Minibinder variants against a bacterial SET domain-containing protein

The starting design is a 65-residue minibinder: RFFSREERKEIYKEALKAARRRAKELGLFPPVPIFKPNLPIGVFFFKMISKDGKPYYFYYEPEEQ

Its target is a bacterial SET domain-containing protein, or one domain of it: MPDAIDAKESDYLYTKESQLPDAGKGLYTSIDIFKDEVISIFKGEVLTDKEAARRAKAHEDGYFINMLDGSILDSKNVFCFARYANDSQGLKKTSFSYNAEIHLDDEERVCLVALKKIKSGEEIFCSYGKKYWQKFKKNLTV

In silico complex, binder last:
């Protein structure tokens, strides 16, 4: 089970321009984070089926997470640090490797978890996966 | 088509059954769900660890009508 960091997220996480070209803001840590520690909790709107369908049809679903109870969590309009972790291999291959993954914590909250030690000052990256980038590219062309 | 919340919950149950079956077939530890943003609705993703600590991934997509 992932370990909680005994501090407020704003005490050790910050956003600034991503090291990835044209990626906007990225997520960074000001402390060393060790393997299996919980970095950040995802926060968002829990959508009704009607609203989820509407946003998906309008291609406004880039921050959707399929929850295990069938609900959809949308972090687009609710601040959380977790949503700023970029995919380092998505649109273009880079030298930056994934160092985080999205799991459940002990309280069944969706959270960003360290896959390996992340040193102070490093950017945090997780994989969005092939399906995300296929969908993103499709929406750009049409 | 757009799956309802109730349909997605049932899809998850089937996905977990399929992932557990696959893990057993391959001699892996039981799967745990992992998450990716913007997966298609009704798609679930799992991580399965081998005895020597290597991760394997299982993607489940419901059958289309």
């Amino acid at each position: 089970m992932p370990d909680a960091i005994d501090a407020k997220e704003s005490d050790y996480l910050y956003t600034k321009e991503s090291q990835l070209p044209d990626a906007g803001k990225g997520l960074y840590t000001s402390i060393d984070i060790f393997k299996d520690e919980v970095i950040s909790i995802f926060k968002g709107e829990v959508l009704t089926d009607k609203e989820a369908a509407r946003r998906a049809k309008a291609h406004e679903d880039g921050y959707f997470i399929n929850m295990l109870d069938g609900s959809i969590l949308d972090s687009k309009n609710v601040f959380c640090f977790a949503r700023y972790a970029n995919d380092s291999q998505g649109l273009k291959k880079t030298s930056f490797s994934y160092n985080a993954e999205i799991h459940l914590d002990d309280e069944e909250r969706v959270c960003l978890v360290a896959l390996k030690k992340i040193k102070s000052g490093e950017e945090i990256f997780c994989s969005y996966g092939k399906k995300y980038w296929q969908k993103f590219k499709k929406n750009l062309t049409v | 088509r757009f799956f309802s919340r109730e349909e997605r919950k049932e899809i998850y149950k089937e996905a977990l059954k399929a992932a557990r079956r696959r893990a057993k077939e391959l001699g892996l530890f039981p799967p745990v769900p992992i998450f990716k943003p913007n997966l298609p609705i009704g798609v679930f993703f799992f991580k399965m660890i081998s005895k020597d600590g290597k991760p394997y991934y299982f993607y489940y997509e419901p059958e289309e009508q």

The binder's first helix lies against target D49 and the loop from L68 to G70. A binder loop follows the target strand around F64 to N66, setting binder F35 among target I65, L68, I102, H103, L104 and V110. From the binder's strands, K47 and Y57 meet target E101, and Y59 touches target K131. All structures and changes in binding here are computed predictions, not measurements. Mutations are always in the binder, and each mutant is made from and compared with the running best.

Y59->E raises predicted affinity and is kept. The tyrosine only rested against target K131, whereas glutamate holds that contact and adds a salt bridge. Binder E61 also comes against this lysine. Complementary charge is the likely benefit.

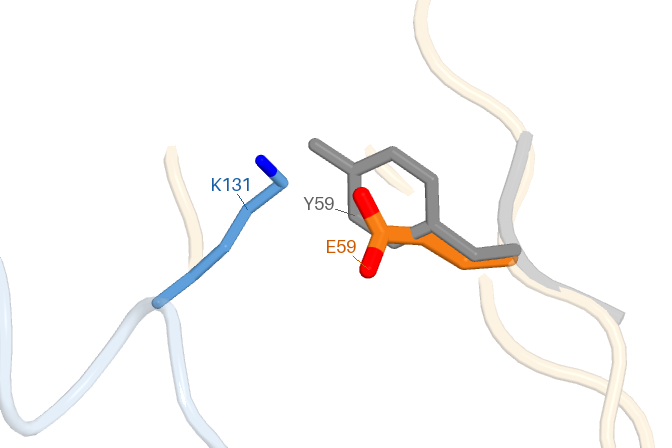
Y59->E beside target K131, with the old side chain gray, the new one orange and target residues blue. Each close-up shows one of several predicted models, with close polar atoms joined by dashes; a bond that most other predictions lack is treated as absent in the text.

With R8->Y, predicted affinity is higher, giving a new running best. This helix position gives up a salt bridge to target D49, and the ring lies along target L68, D69 and G70, with a hydrogen bond to the target's M67 backbone. Binder R5 switches its salt bridge from target D69 to D49, perhaps covering the loss.

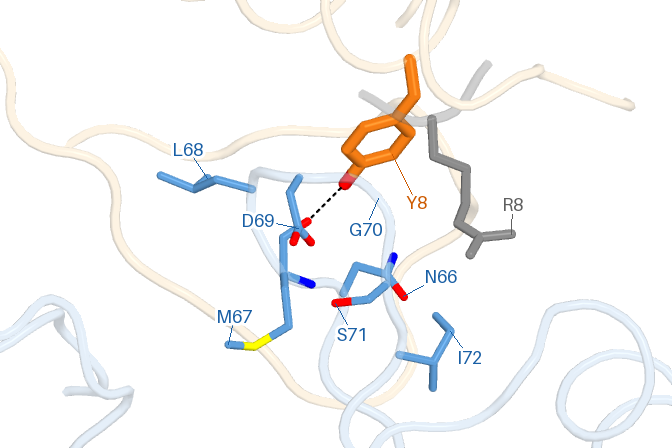
R8->Y with target residues N66 through I72.

R5->N makes predicted affinity far lower. The helix arginine paired with target D49 and lay against G70 and S71. Asparagine is shorter and neutral, so it cannot supply that salt bridge, though the mutant cannot be placed reliably enough to confirm the cause.

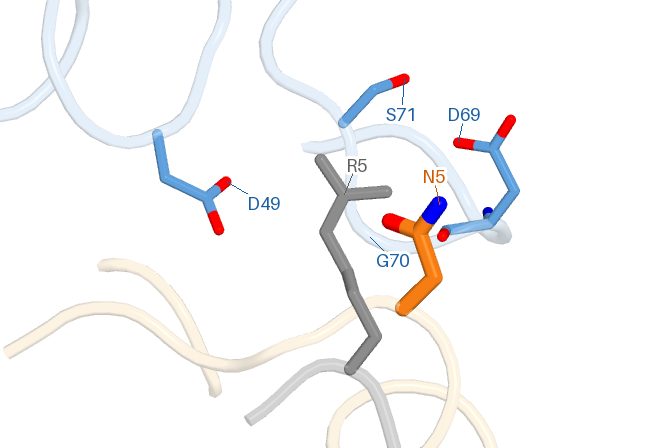
R5->N near target D49, D69, G70 and S71.

Together, P37->M and I41->L lower predicted affinity sharply. In the binder loop, P37 sat against target Y128 and Y132, while I41 only grazed target N66 and I72. Losing proline's rigidity may loosen the loop, but the binding geometry is uncertain and neither mutation is tested alone.

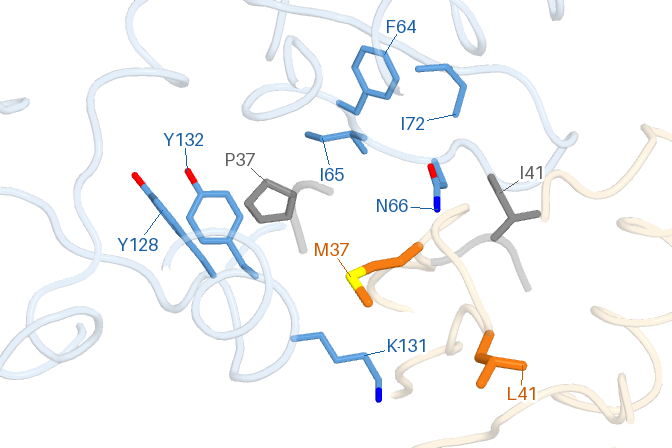
P37->M and I41->L laid onto the earlier pose, with target N66, I72, Y128 and Y132.

For N38->G, predicted affinity is much lower. Glycine preserves the loop's backbone pairing with target F64 and bonds to target K135 through its backbone, but loses asparagine's contacts with target D61 and Y132. Binder Y8 also withdraws from target M67, L68 and D69. These losses may matter in this sequence context.

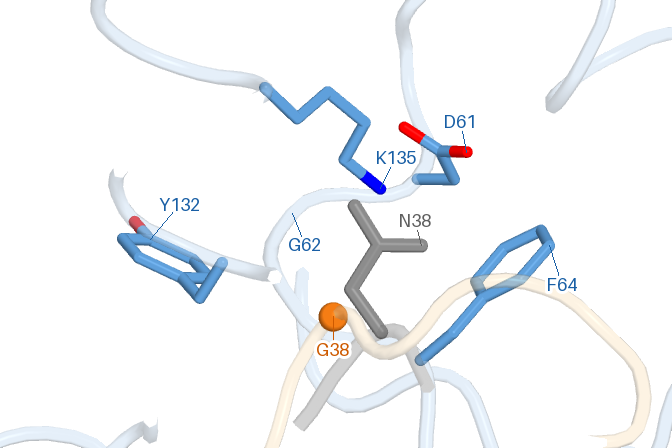
N38->G among target D61, G62, F64, Y132 and K135.

F35->L brings a large drop in predicted affinity. The phenylalanine reached from the binder loop into the hydrophobic patch around target I65, L68, L104 and V110, while its backbone paired with target I102. The mutant has no dependable placement. Leucine is also hydrophobic, so the ring's size and flat shape probably count.

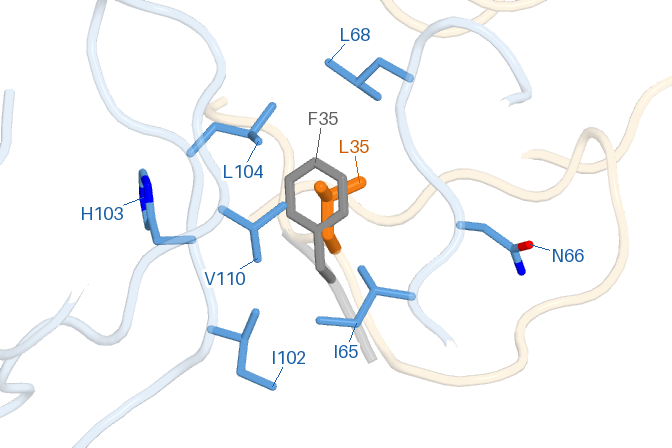
F35->L with target I65, L68, I102, L104 and V110.

Predicted affinity is higher with L39->A, which is carried forward. This loop position retains its backbone hydrogen bond to target N66 and stops touching target K131, while binder P37 gains contact with target I102. The leucine side chain seems dispensable, and trimming it may let the loop settle.

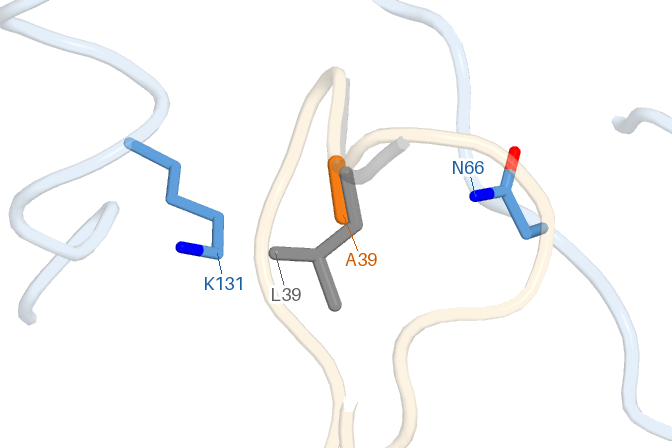
L39->A beside target N66 and K131.

The reversion Y8->R lowers predicted affinity. Arginine recovers its salt bridge to target D49 but gives up tyrosine's contacts with target M67, L68 and D69. Farther away, binder N38 loses its hydrogen bond to target K135. The restored charge pair apparently does not repay these losses here.

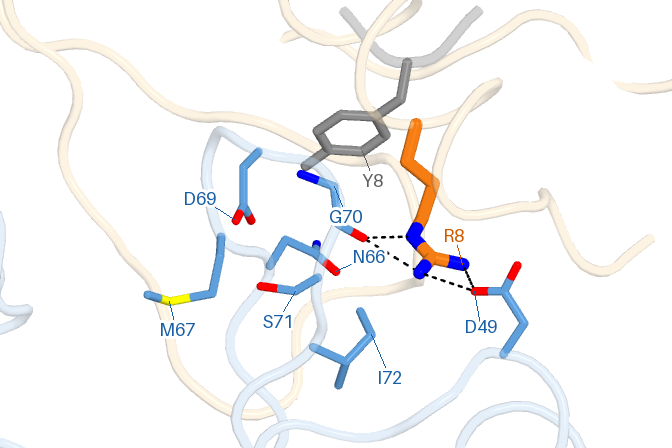
Y8->R near target D49, M67, D69, G70 and I72.

I34->R leaves predicted affinity far lower. Isoleucine lay against target E101 and H103, next to binder F35 in the loop. Arginine might seem a good partner for the glutamate, but no reliable bound arrangement emerges. A compact, branched side chain may be needed to support this stretch.

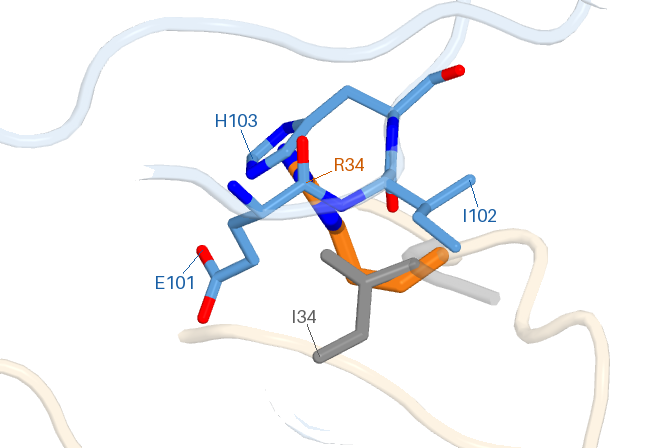
I34->R laid onto the earlier pose, with target E101, I102 and H103.

With N38->H, predicted affinity falls steeply. Histidine keeps the backbone pairing with target F64, bonds to the target's G62 backbone and reaches its Y63 and Y128, but loses target D61 and K135. Binder Y8 also sheds contacts. The larger ring may shift how the binder sits, despite finding new neighbors.

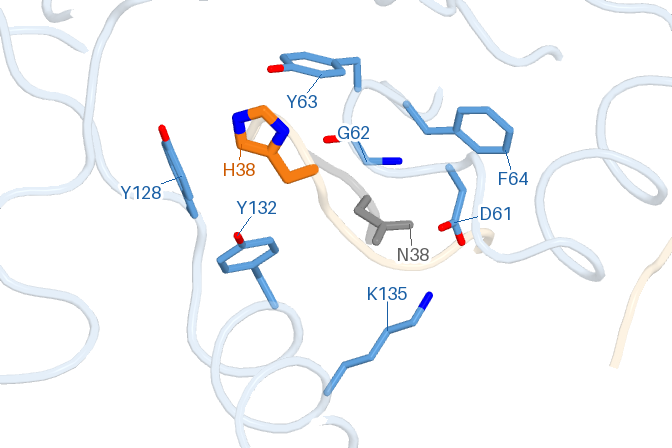
N38->H among target G62, Y63, F64, Y128, Y132 and K135.

R5->N, now on the background carrying A39, again gives much lower predicted affinity. As before, it removes the arginine that paired with target D49 and touched G70 and S71, and the complex cannot be modelled with confidence. Asparagine probably lacks the reach to replace it.

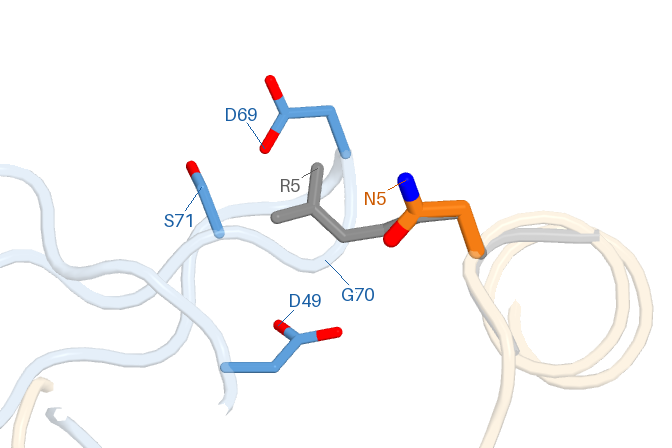
R5->N laid onto the earlier pose, with target D49, D69, G70 and S71.

Combining N38->G with E61->D gives higher predicted affinity, and both enter the running best. Binder G38 bonds through its backbone to target F64 and K135, and binder D61, in the tail loop, keeps glutamate's salt bridge to target K131. Binder F2 gains target A56 and K57, while binder Y8 again loses target M67, L68 and D69. Glycine alone fared much worse earlier, with similar local contacts. The shorter acid, the intervening L39->A or both may account for the reversal, which the contacts do not settle.

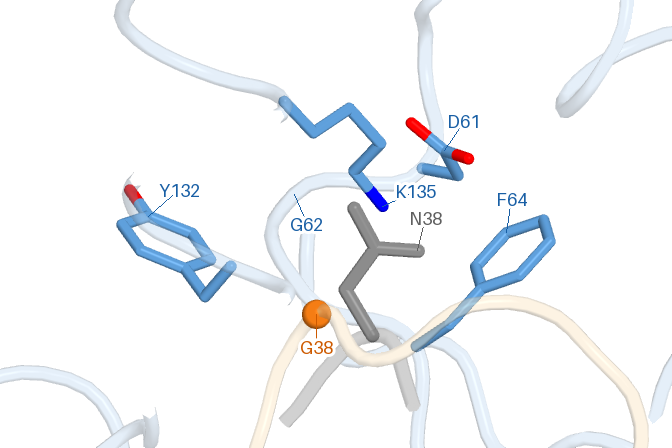
N38->G with target D61, G62, F64, Y132 and K135.

Y8->R on this background leaves predicted affinity about the same, so tyrosine stays. The ring now touches only target G70, while arginine pairs with target D49, bonds to the G70 backbone and reaches I72. With less tyrosine contact to lose, the exchange plausibly evens out.

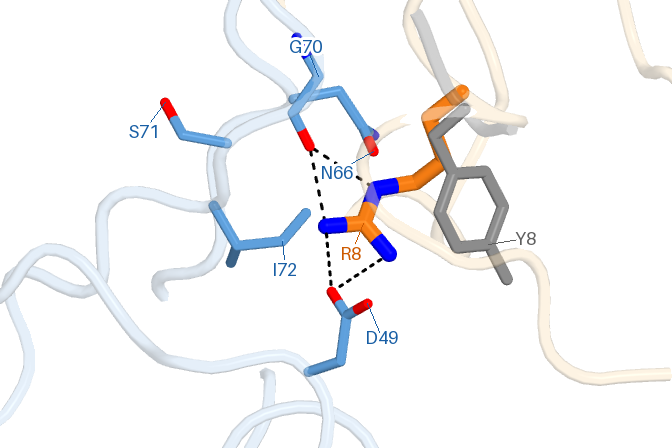
Y8->R beside target D49, G70 and I72.

The double mutant K47->N and Y57->A has far lower predicted affinity. Both strand residues engaged target E101. Asparagine offers a hydrogen bond in place of lysine's salt bridge, and alanine makes no lasting contact. Binder K36 also loses its bond to target S127. A weakened hold on the glutamate is the likely cause, though each mutation's share is unknown.

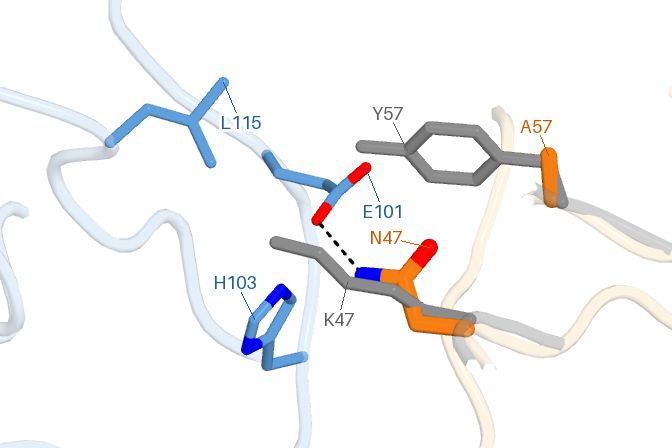
K47->N and Y57->A with target E101, H103 and L115.

Predicted affinity drops a long way with D61->N. The binder's aspartate formed a salt bridge with target K131, and the amide has no stable partner. Since the side chains are nearly the same size, the negative charge appears to be what matters.

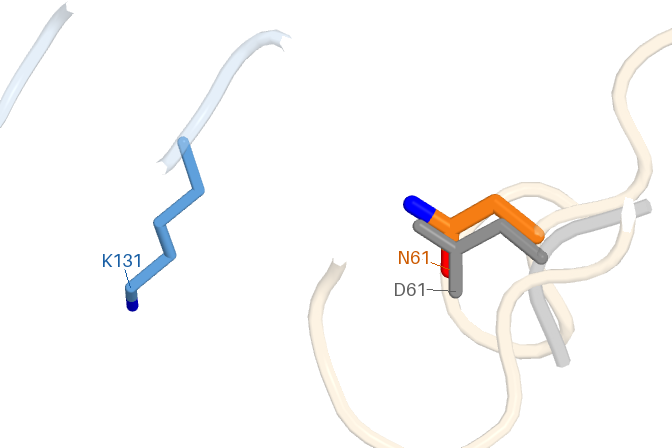
Binder D61->N near target K131.

E59->D lowers predicted affinity. The charge is unchanged, but the shorter side chain loses target K131, as does binder V43. From this strand position, an acid seems to need glutamate's extra length.

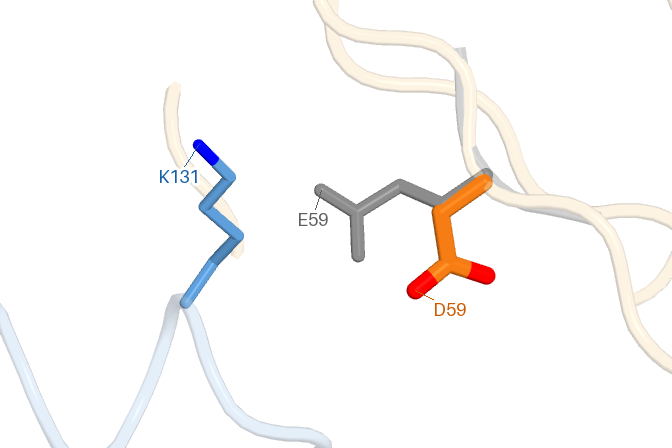
E59->D near target K131.

After R5->I, predicted affinity is much lower. Isoleucine keeps the backbone hydrogen bond to target D49 and rests against that residue, but leaves target G70 and S71. Binder G42 also loses its bond to target N66. R5 has no salt bridge in the running best, which suggests that its reach matters beyond any charge pairing.

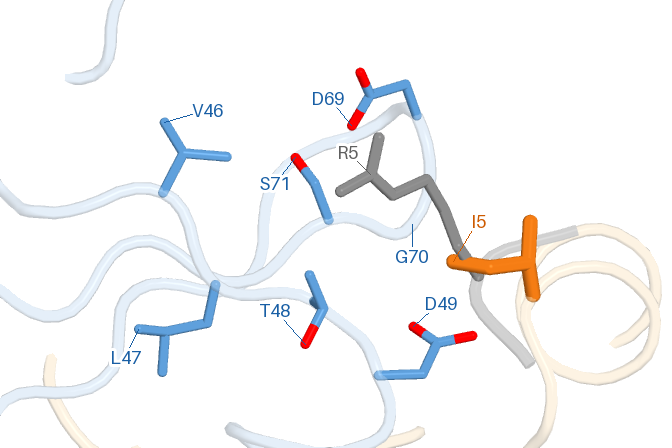
R5->I with target D49, D69, G70 and S71.

Y8->Q makes little difference to predicted affinity and is not kept. Glutamine touches target G70 as tyrosine did and adds a hydrogen bond to its backbone. The position appears tolerant in this setting.

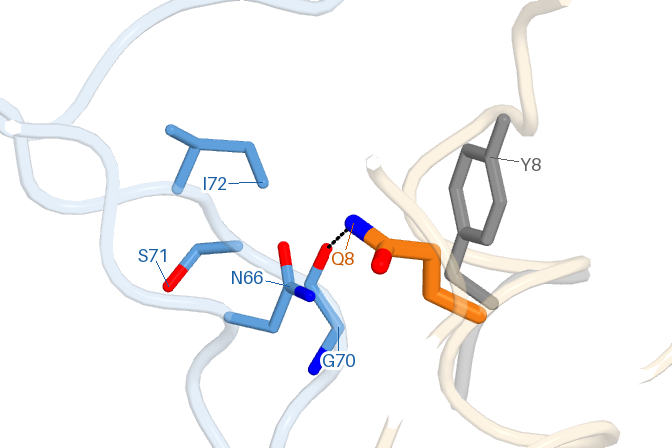
Y8->Q beside target N66, G70, S71 and I72.

Pairing K9->Y with I34->R lowers predicted affinity greatly. The helix lysine touched target D69, and the loop isoleucine touched target H103. Where their replacements sit is uncertain. I34->R alone was very costly on an earlier background and could explain this result, leaving the effect of K9->Y unknown.

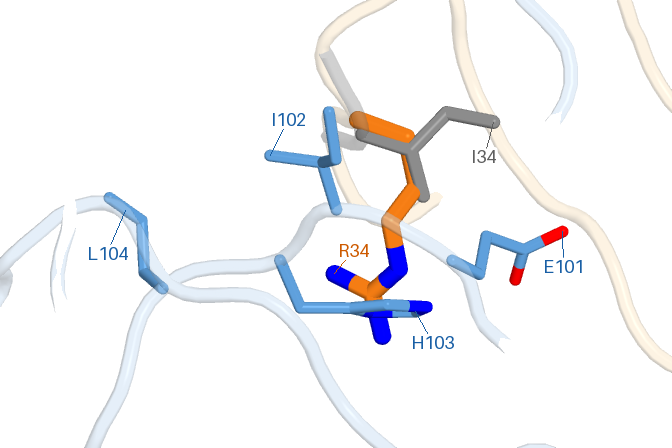
I34->R laid onto the earlier pose, with target E101 through L104.

The overall best carries R8->Y, N38->G, L39->A, Y59->E and E61->D. Its predicted affinity is far higher than that of the start, and its interface is modelled with confidence.

Its sequence is: RFFSREEYKEIYKEALKAARRRAKELGLFPPVPIFKPGAPIGVFFFKMISKDGKPYYFEYDPEEQ

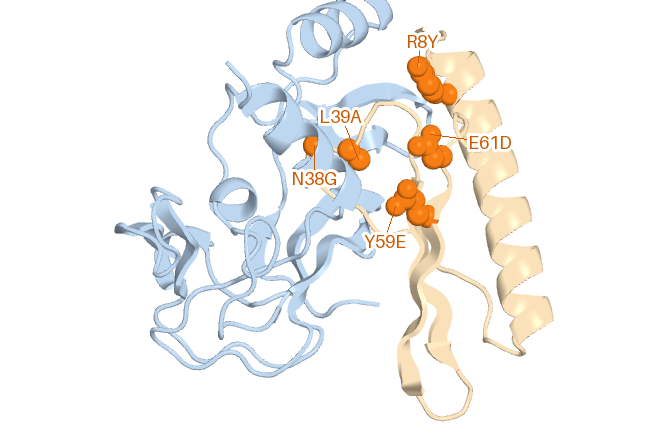
The whole final complex, with the target pale blue, the binder pale orange and side chains that differ from the start as orange spheres.

Against this target, the predictions favor a binder loop that places F35 in the hydrophobic patch around target I65, L68 and I102 and makes backbone hydrogen bonds to target F64, N66 and I102. That loop does best with isoleucine at 34 and a small alanine at 39, with P37 and I41 left in place. Glycine at 38 is favored only in the design that also has A39 and D61.

Around the loop, they favor complementary charge at a suitable distance: binder E59 and an acid at 61 facing target K131, and binder K47 with Y57 facing target E101. In the helix, position 5 calls for a long arginine, while position 8 accepts tyrosine, arginine or glutamine in the final setting. The changes to avoid are asparagine or isoleucine at 5, arginine at 34, leucine at 35, histidine at 38, a shortened acid at 59, a neutral amide at 61, and removing K47 and Y57 together.